Nanobody variants against a Streptomyces polyprenyl synthetase

Target, polyprenyl synthetase from Streptomyces (possibly a single domain): MSQPTPVLSDDTRTLLLQVADTLDRVQPGAAMHEAIRLARPLVLAERLHGPTEAAFAAEQDLLAAMPPVRDRQTRGEYAALLRLIVQGVAA

Starting nanobody: QLQLQESGPGLVKPSETLSLTCTVSGGSVLDDLYFWGWIRQPPGKGLEWIGDIDVDGDAKYNPSLENRVTISVDTSKNQFSLKLSSVTAADTAVYYCARSGIGRFRLGDFDVRGQGTLVTVSS

This is the structural model for those sequences.
Amino acid sequence: MSQPTPVLSDDTRTLLLQVADTLDRVQPGAAMHEAIRLARPLVLAERLHGPTEAAFAAEQDLLAAMPPVRDRQTRGEYAALLRLIVQGVAA
Amino acid sequence: QLQLQESGPGLVKPSETLSLTCTVSGGSVLDDLYFWGWIRQPPGKGLEWIGDIDVDGDAKYNPSLENRVTISVDTSKNQFSLKLSSVTAADTAVYYCARSGIGRFRLGDFDVRGQGTLVTVSS
């Protein structure tokens, strides 16, 4: 049973696409790992806002929009899922 | 097993550019769980973070050095590099390349580093 899709901010949409772009560029056939899902939001949020309270909020918003990694999911498949989330939430 | 090895000239003249390369073996500079970076230790002083770079090529630098420092990655050679311009005697130090987890470099929290290379700035 799915929850209603929250409205994503423009910043969160941009950061989701940046996560997806890296996963497509770097070893898209390799296994996706939960450690990567948990680590990349901090990197991107700090890139956008510096080490500030706004970065912490952006990190949490981005992570909340990223589903848990599923068994045997590739980096490319996870990227595709993120792109669908951006499109589906925008509708 | 992951290993990091510094290479480059040990002697640099004042006002010139210090250039070092770190060769990564047993791992990949494209690993997006890690930052790749440079630290240094001037004689008789503590470790100083210079900067680091991630898988996207986004670099962060110590504000005291950021006008003079560039870190870059050569993915085809599995290397990353340091250029520090306009050097003075104050830049004489042992330089280390290092790997750190996300958010840890500026705290001096490194999980792997090279053996270090002394760079002397002198006429």

The site is mostly helical. It combines the target's basic R25, R40, R47 and R75 with a nonpolar surface formed by V26, A35, I36, A39 and V43. In the nanobody's CDR1, D32 pairs with R75, while L33 and F35 rest on the nonpolar surface. In CDR2, D54, D56 and D58 form salt bridges with the other arginines, and in CDR3, I102 lies against A39 and V43.

Numbering runs sequentially along each chain and follows no antibody scheme. All structures and outcomes are computed rather than measured, so every effect on binding is a prediction.

Round 1 changes D to I at position 32 and D to W at position 54, and the predicted interface becomes far weaker. Originally, D32 pairs with target R75, and D54 with R40 and R47. The variant cannot be placed reliably, plausibly because both charges are gone. The starting design remains the baseline.

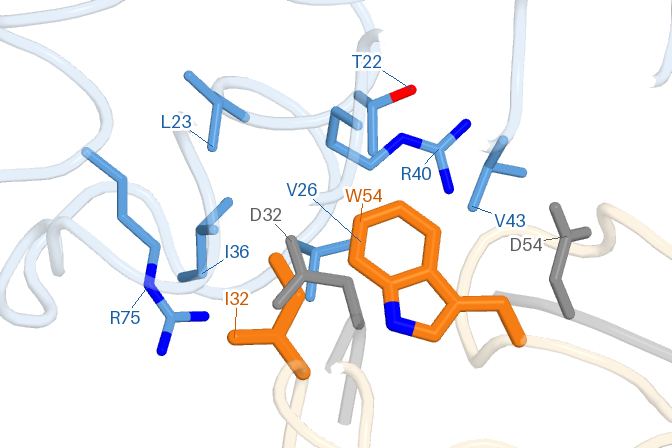
D to I at position 32 and D to W at position 54, with old side chains gray, new ones orange and target residues, including R40 and R75, blue. In every panel, a dashed line is a polar contact in that particular model; the text goes by what most predictions agree on, which may be fewer bonds.

In round 2, with D to G at position 32 and I to R at position 102, the binder is predicted to hold the target far less firmly. No dependable pose emerges. Glycine cannot pair with target R75, and arginine brings charge to a position facing nonpolar A39 and V43, so either could be responsible.

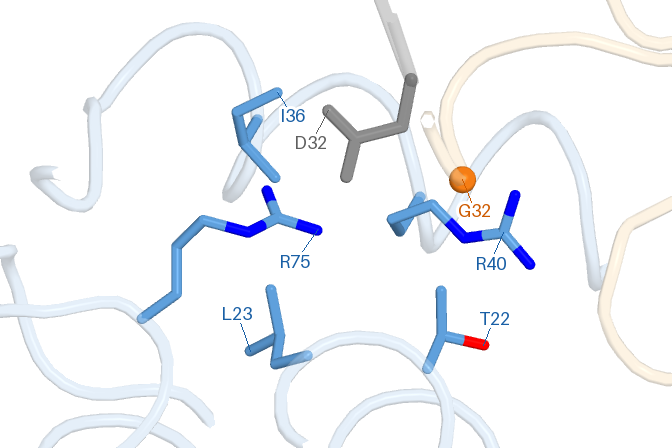
D to G at position 32, near target I36 and R75.

Round 3 tries G to R at position 103, which performs on par with the baseline in the model. Glycine has no lasting contact, whereas arginine lies against target L42 and V43. Binder I102 meanwhile loses target A39, perhaps cancelling the gain. The change is not kept.

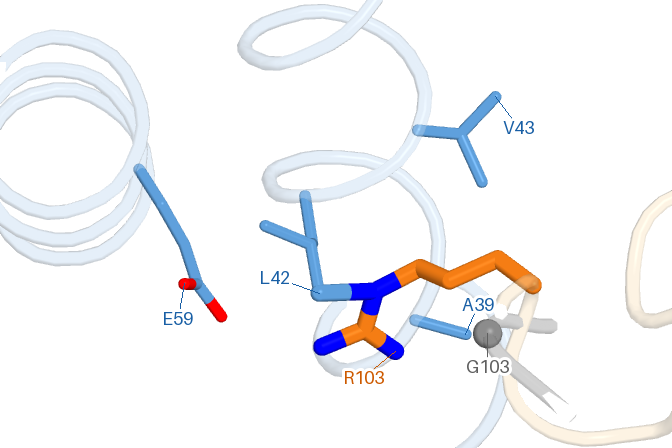
G to R at position 103, near target A39, L42 and V43.

Round 4 combines I to V at position 102, G to R at position 103 and L to G at position 107, and the calculations indicate that this favors complex formation. V102 lacks isoleucine's steady packing on target A39 and V43, R103 only grazes L42 and E46, and position 107 has no lasting contact before or after. These contacts do not explain the gain. All three CDR3 changes enter the baseline.

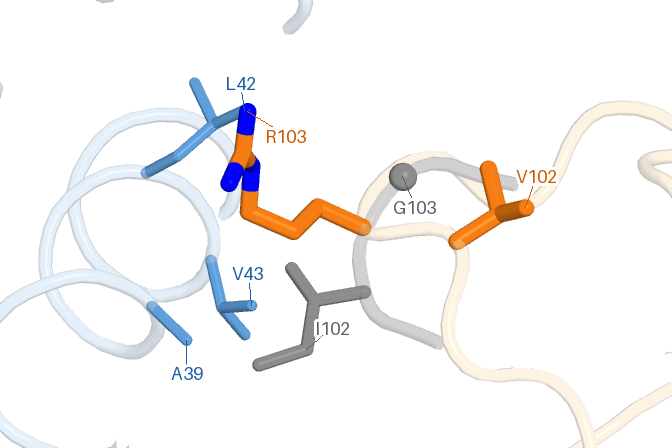
I to V at position 102 and G to R at position 103, near target A39, L42 and V43.

Round 5 changes L to W at position 33, D to E at position 56 and R to V at position 103: predicted affinity is greatly diminished. In the baseline, L33 sits against target A35 and I36, and D56 hydrogen-bonds to T22 and pairs with R25, R40 and R47. Larger side chains may fit poorly at either place, but the variant yields no trustworthy pose to inspect.

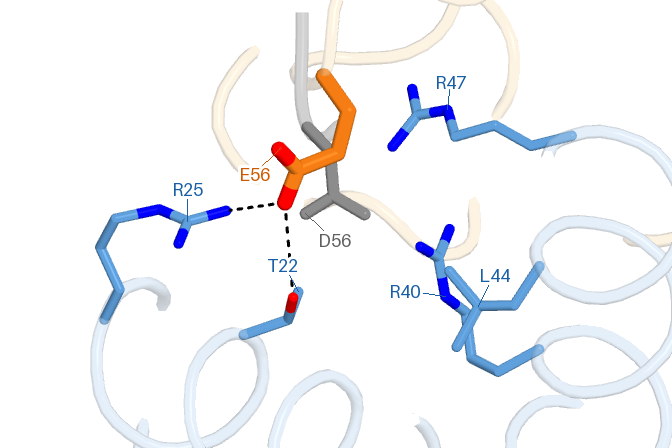
D to E at position 56, among target T22, R25, R40 and R47.

In round 6, under D to I at position 58, the modelled interface becomes weaker. Isoleucine still lies against target R47 but cannot form the salt bridge, and binder D54 and D56 lose their bridges to R47 too. On this baseline, the change appears to unsettle the neighboring charge network.

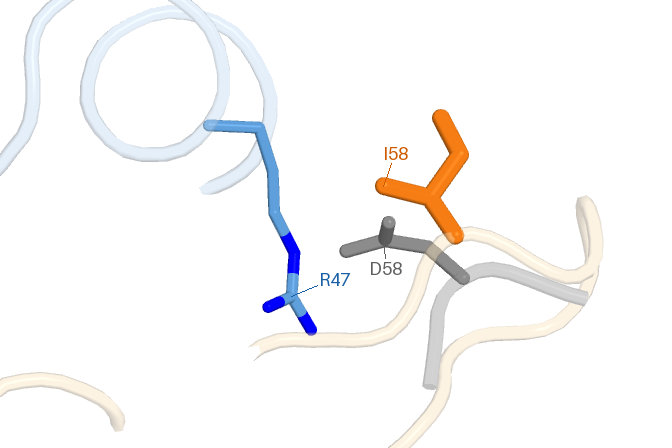
D to I at position 58, beside target R47.

In round 7, with F to Y at position 35, the binder is expected to hold the target less firmly. Phenylalanine packs against target V43, while tyrosine only brushes it. The added hydroxyl may shift the ring, with nothing on this baseline to compensate.

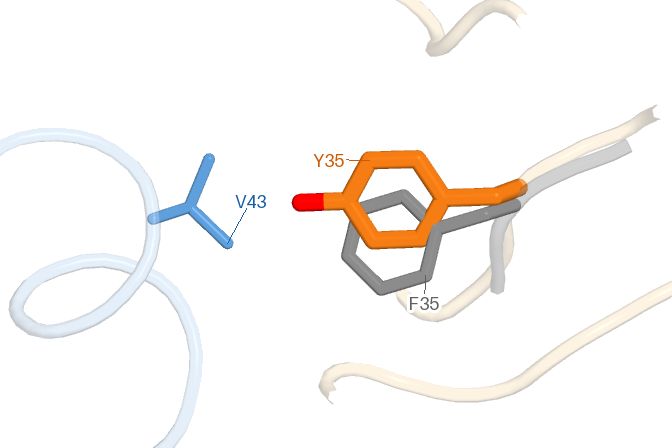
F to Y at position 35, beside target V43.

Round 8 tests D to E at position 56 alone, and the variant performs far worse than the baseline in the model. The charge is unchanged, yet no reliable complex results. Aspartate's network with target T22, R25, R40 and R47 probably depends on its shorter reach. This change alone could account for round 5.

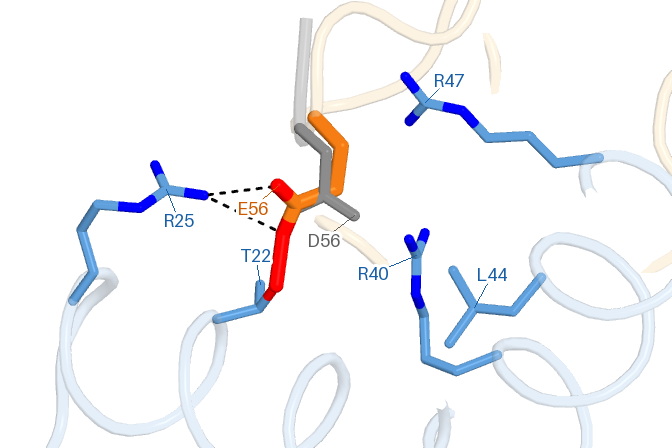
D to E at position 56, with target T22, R25, R40, L44 and R47.

Round 9 changes L to I at position 30, L to F at position 33 and R to K at position 104, which the calculations indicate strongly disfavors complex formation. The variant's placement is uncertain. Beforehand, L30 only skims target V26 and R104 has no stable partner, so an aromatic ring crowding target A35 and I36 is a reasonable but unproven suspect.

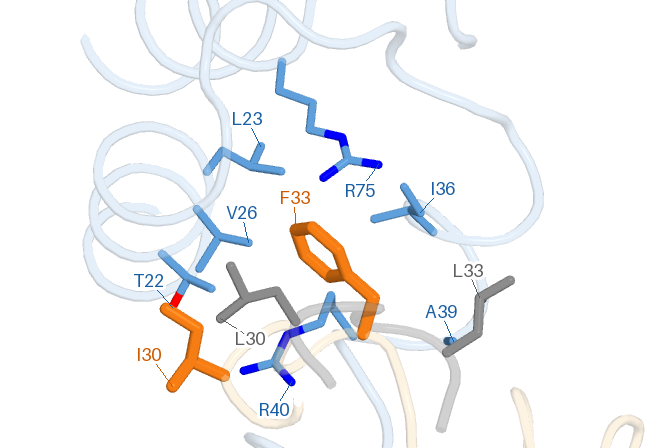
L to F at position 33 and L to I at position 30, near target V26 and I36.

Round 10 changes D to E at position 32: predicted affinity improves over the baseline. Glutamate keeps the salt bridge to target R75 and lies against T22 and R40 instead of I36. Its extra methylene seems to allow better packing, although binder V55 loses target V26. E32 is carried forward.

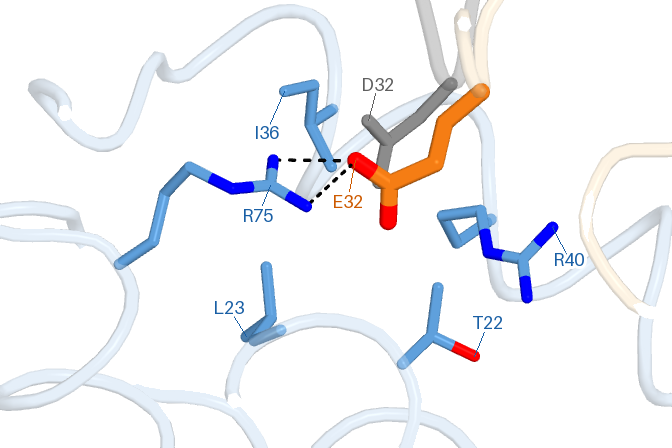
D to E at position 32, among target T22, I36, R40 and R75.

In round 11, under E to W at position 32 and D to E at position 54, the predicted interface becomes far weaker. No pose is dependable. Tryptophan cannot replace the salt bridge to target R75, and a longer acid at 54 may misalign with R47, but the two effects cannot be separated.

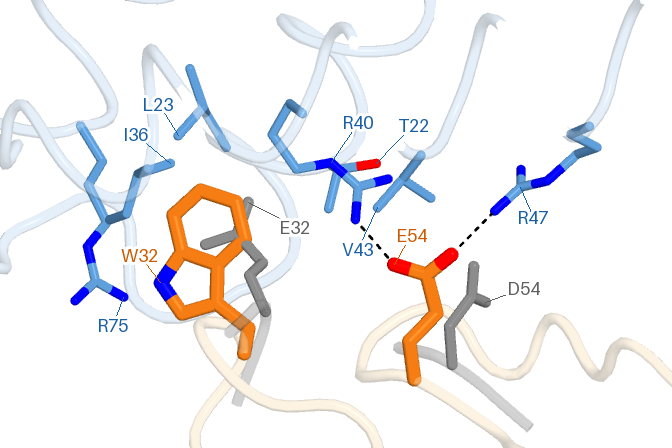
E to W at position 32 and D to E at position 54, near target R40, R47 and R75.

In round 12, with F to Y at position 35 and D to I at position 58, the binder is predicted to hold the target far more firmly. Y35 trades packing on target V43 for light contact with L42 and V43, and I58 lies against R47 as aspartate did. The gains appear elsewhere: binder L33 picks up target A35, and binder R104 meets target F56 and forms a salt bridge with E59.

Each change was unfavorable alone, before E32 was present. They may therefore depend on each other, on E32, or on both. Notably, D58 no longer has its salt bridge to R47 going into this round, so its charge may be cheaper to lose. Both changes join the baseline.

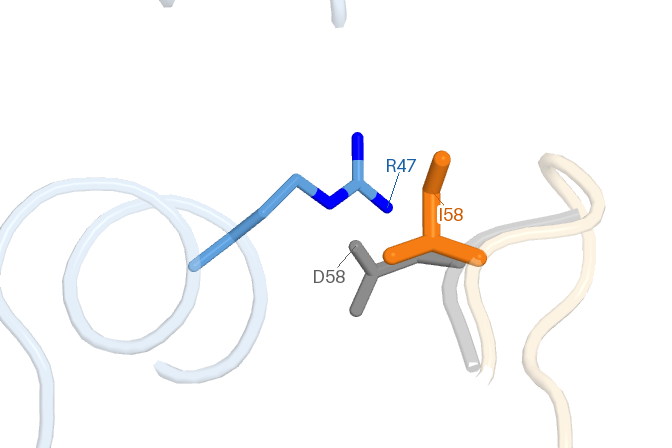
D to I at position 58, next to target R47.

Round 13 tries R to K at position 103, which is computed to perform about as well as the baseline. Arginine grazes target L42 and E46, and lysine only L42, suggesting a peripheral position. R103 stays.

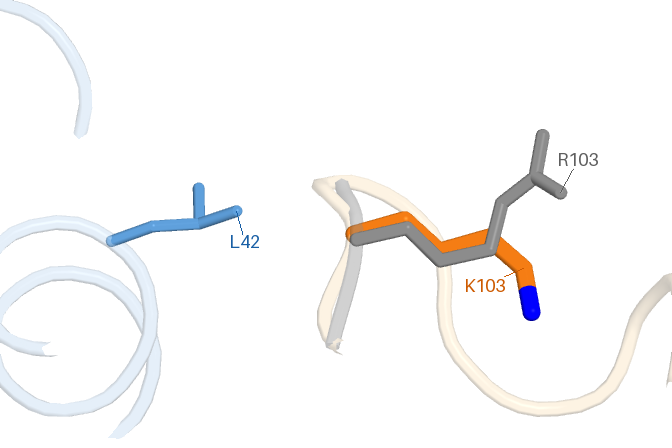
R to K at position 103, beside target L42.

Round 14 changes E to V at position 32, and the calculations indicate that this disfavors complex formation. Valine keeps target I36 and adds V26, but gives up T22, R40 and the salt bridge to R75. Binder V55 also loses T22. Nonpolar packing apparently cannot replace the acid's charge and reach.

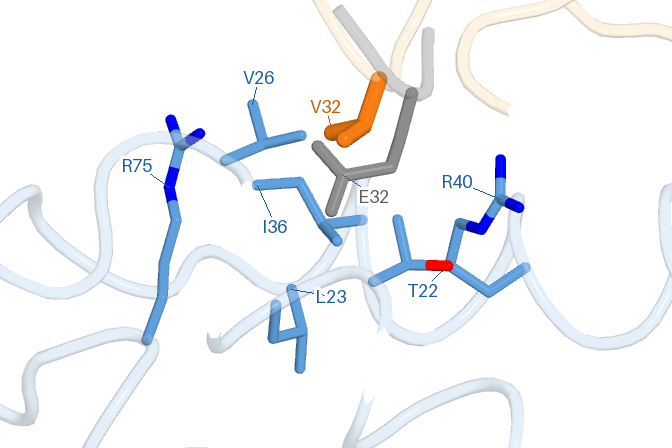
E to V at position 32, among target V26, I36, R40 and R75.

Round 15 changes L to F at position 30 and L to M at position 33: predicted affinity is diminished. The new side chains keep the leucines' target partners, V26 for position 30 and A35 and I36 for position 33, and binder R106 gains a backbone hydrogen bond to target E46. The contacts leave the loss unexplained.

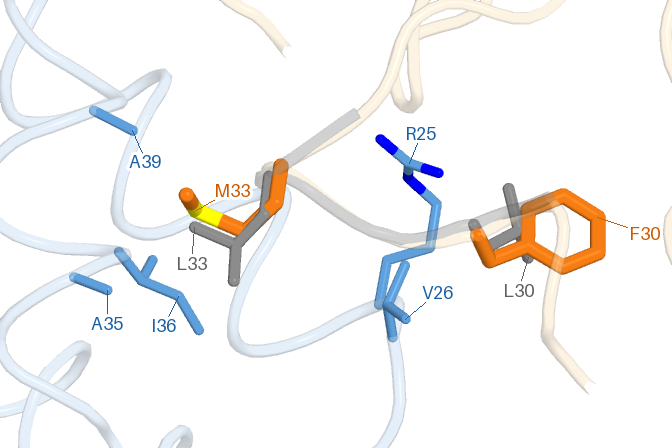
L to M at position 33 and L to F at position 30, near target V26, A35 and I36.

In round 16, under I to K at position 58, the modelled interface becomes far weaker. Packing against target R47 gives way to a backbone hydrogen bond. Binder D56 also stops packing against R47, and binder R104 loses target F56 and E59. A positive charge beside arginine plausibly pushes the binder out of position.

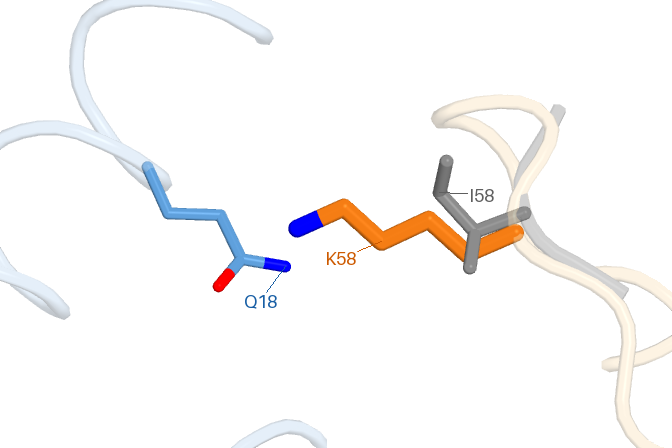
I to K at position 58, with target Q18 drawn and the old binder laid onto the new pose.

In round 17, with D to L at position 56 and I to V at position 58, the binder is expected to hold the target far less firmly. It cannot be placed with confidence. Leucine can make none of aspartate's polar bonds to target T22, R25, R40 and R47, which is the likelier cause, though valine may also cover R47 less well.

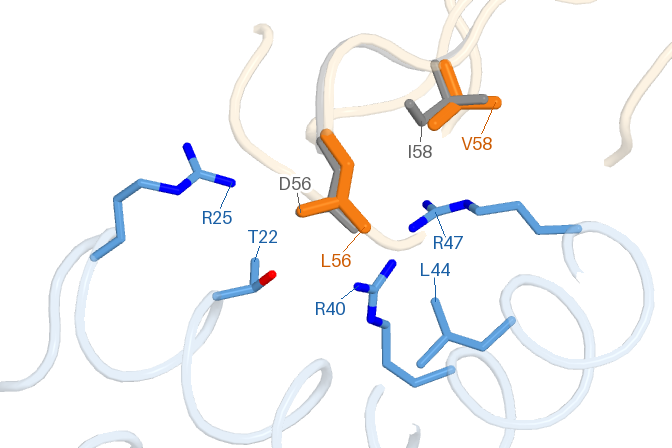
D to L at position 56 and I to V at position 58, laid onto the earlier design's pose near target T22, R25, R40 and R47.

The best design overall is the baseline from round 12: QLQLQESGPGLVKPSETLSLTCTVSGGSVLDELYYWGWIRQPPGKGLEWIGDIDVDGIAKYNPSLENRVTISVDTSKNQFSLKLSSVTAADTAVYYCARSGVRRFRGGDFDVRGQGTLVTVSS

It differs from the start at E32, Y35, I58, V102, R103 and G107, and is predicted to bind far better, with a confidently modelled interface.

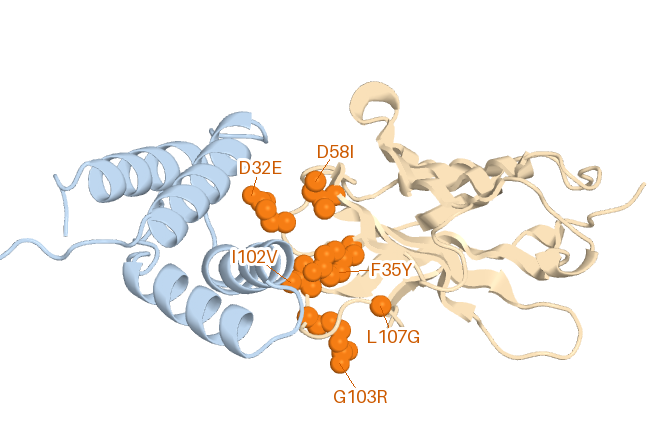
The whole final complex, with the target pale blue, the binder pale orange and side chains that differ from the start as orange spheres.

The predictions favor a binder that meets this target's arginines with acids of suitable length. Position 56 needs aspartate for target T22, R25, R40 and R47, whereas position 32 does best with glutamate, which reaches R75 while lying along T22, I36 and R40. Binder D54 pairs with R47 and is worth keeping, though it is never changed alone. Binder V55 adds a backbone hydrogen bond to R25.

Around these charges, the predictions favor moderately sized aliphatic side chains: binder L30 on target V26, L33 on A35 and I36, I58 on R47 and, in the final model, V102 on A39 and V43. I58 is favored only in the company of Y35 and E32. In CDR3, R104 engages target L42, F56 and E59, F105 rests on P51, and position 103 accepts arginine or lysine. The predictions argue against lengthening or neutralizing D56, removing the acid at 32, placing lysine at 58 and, less certainly, replacing the leucines at 30 and 33.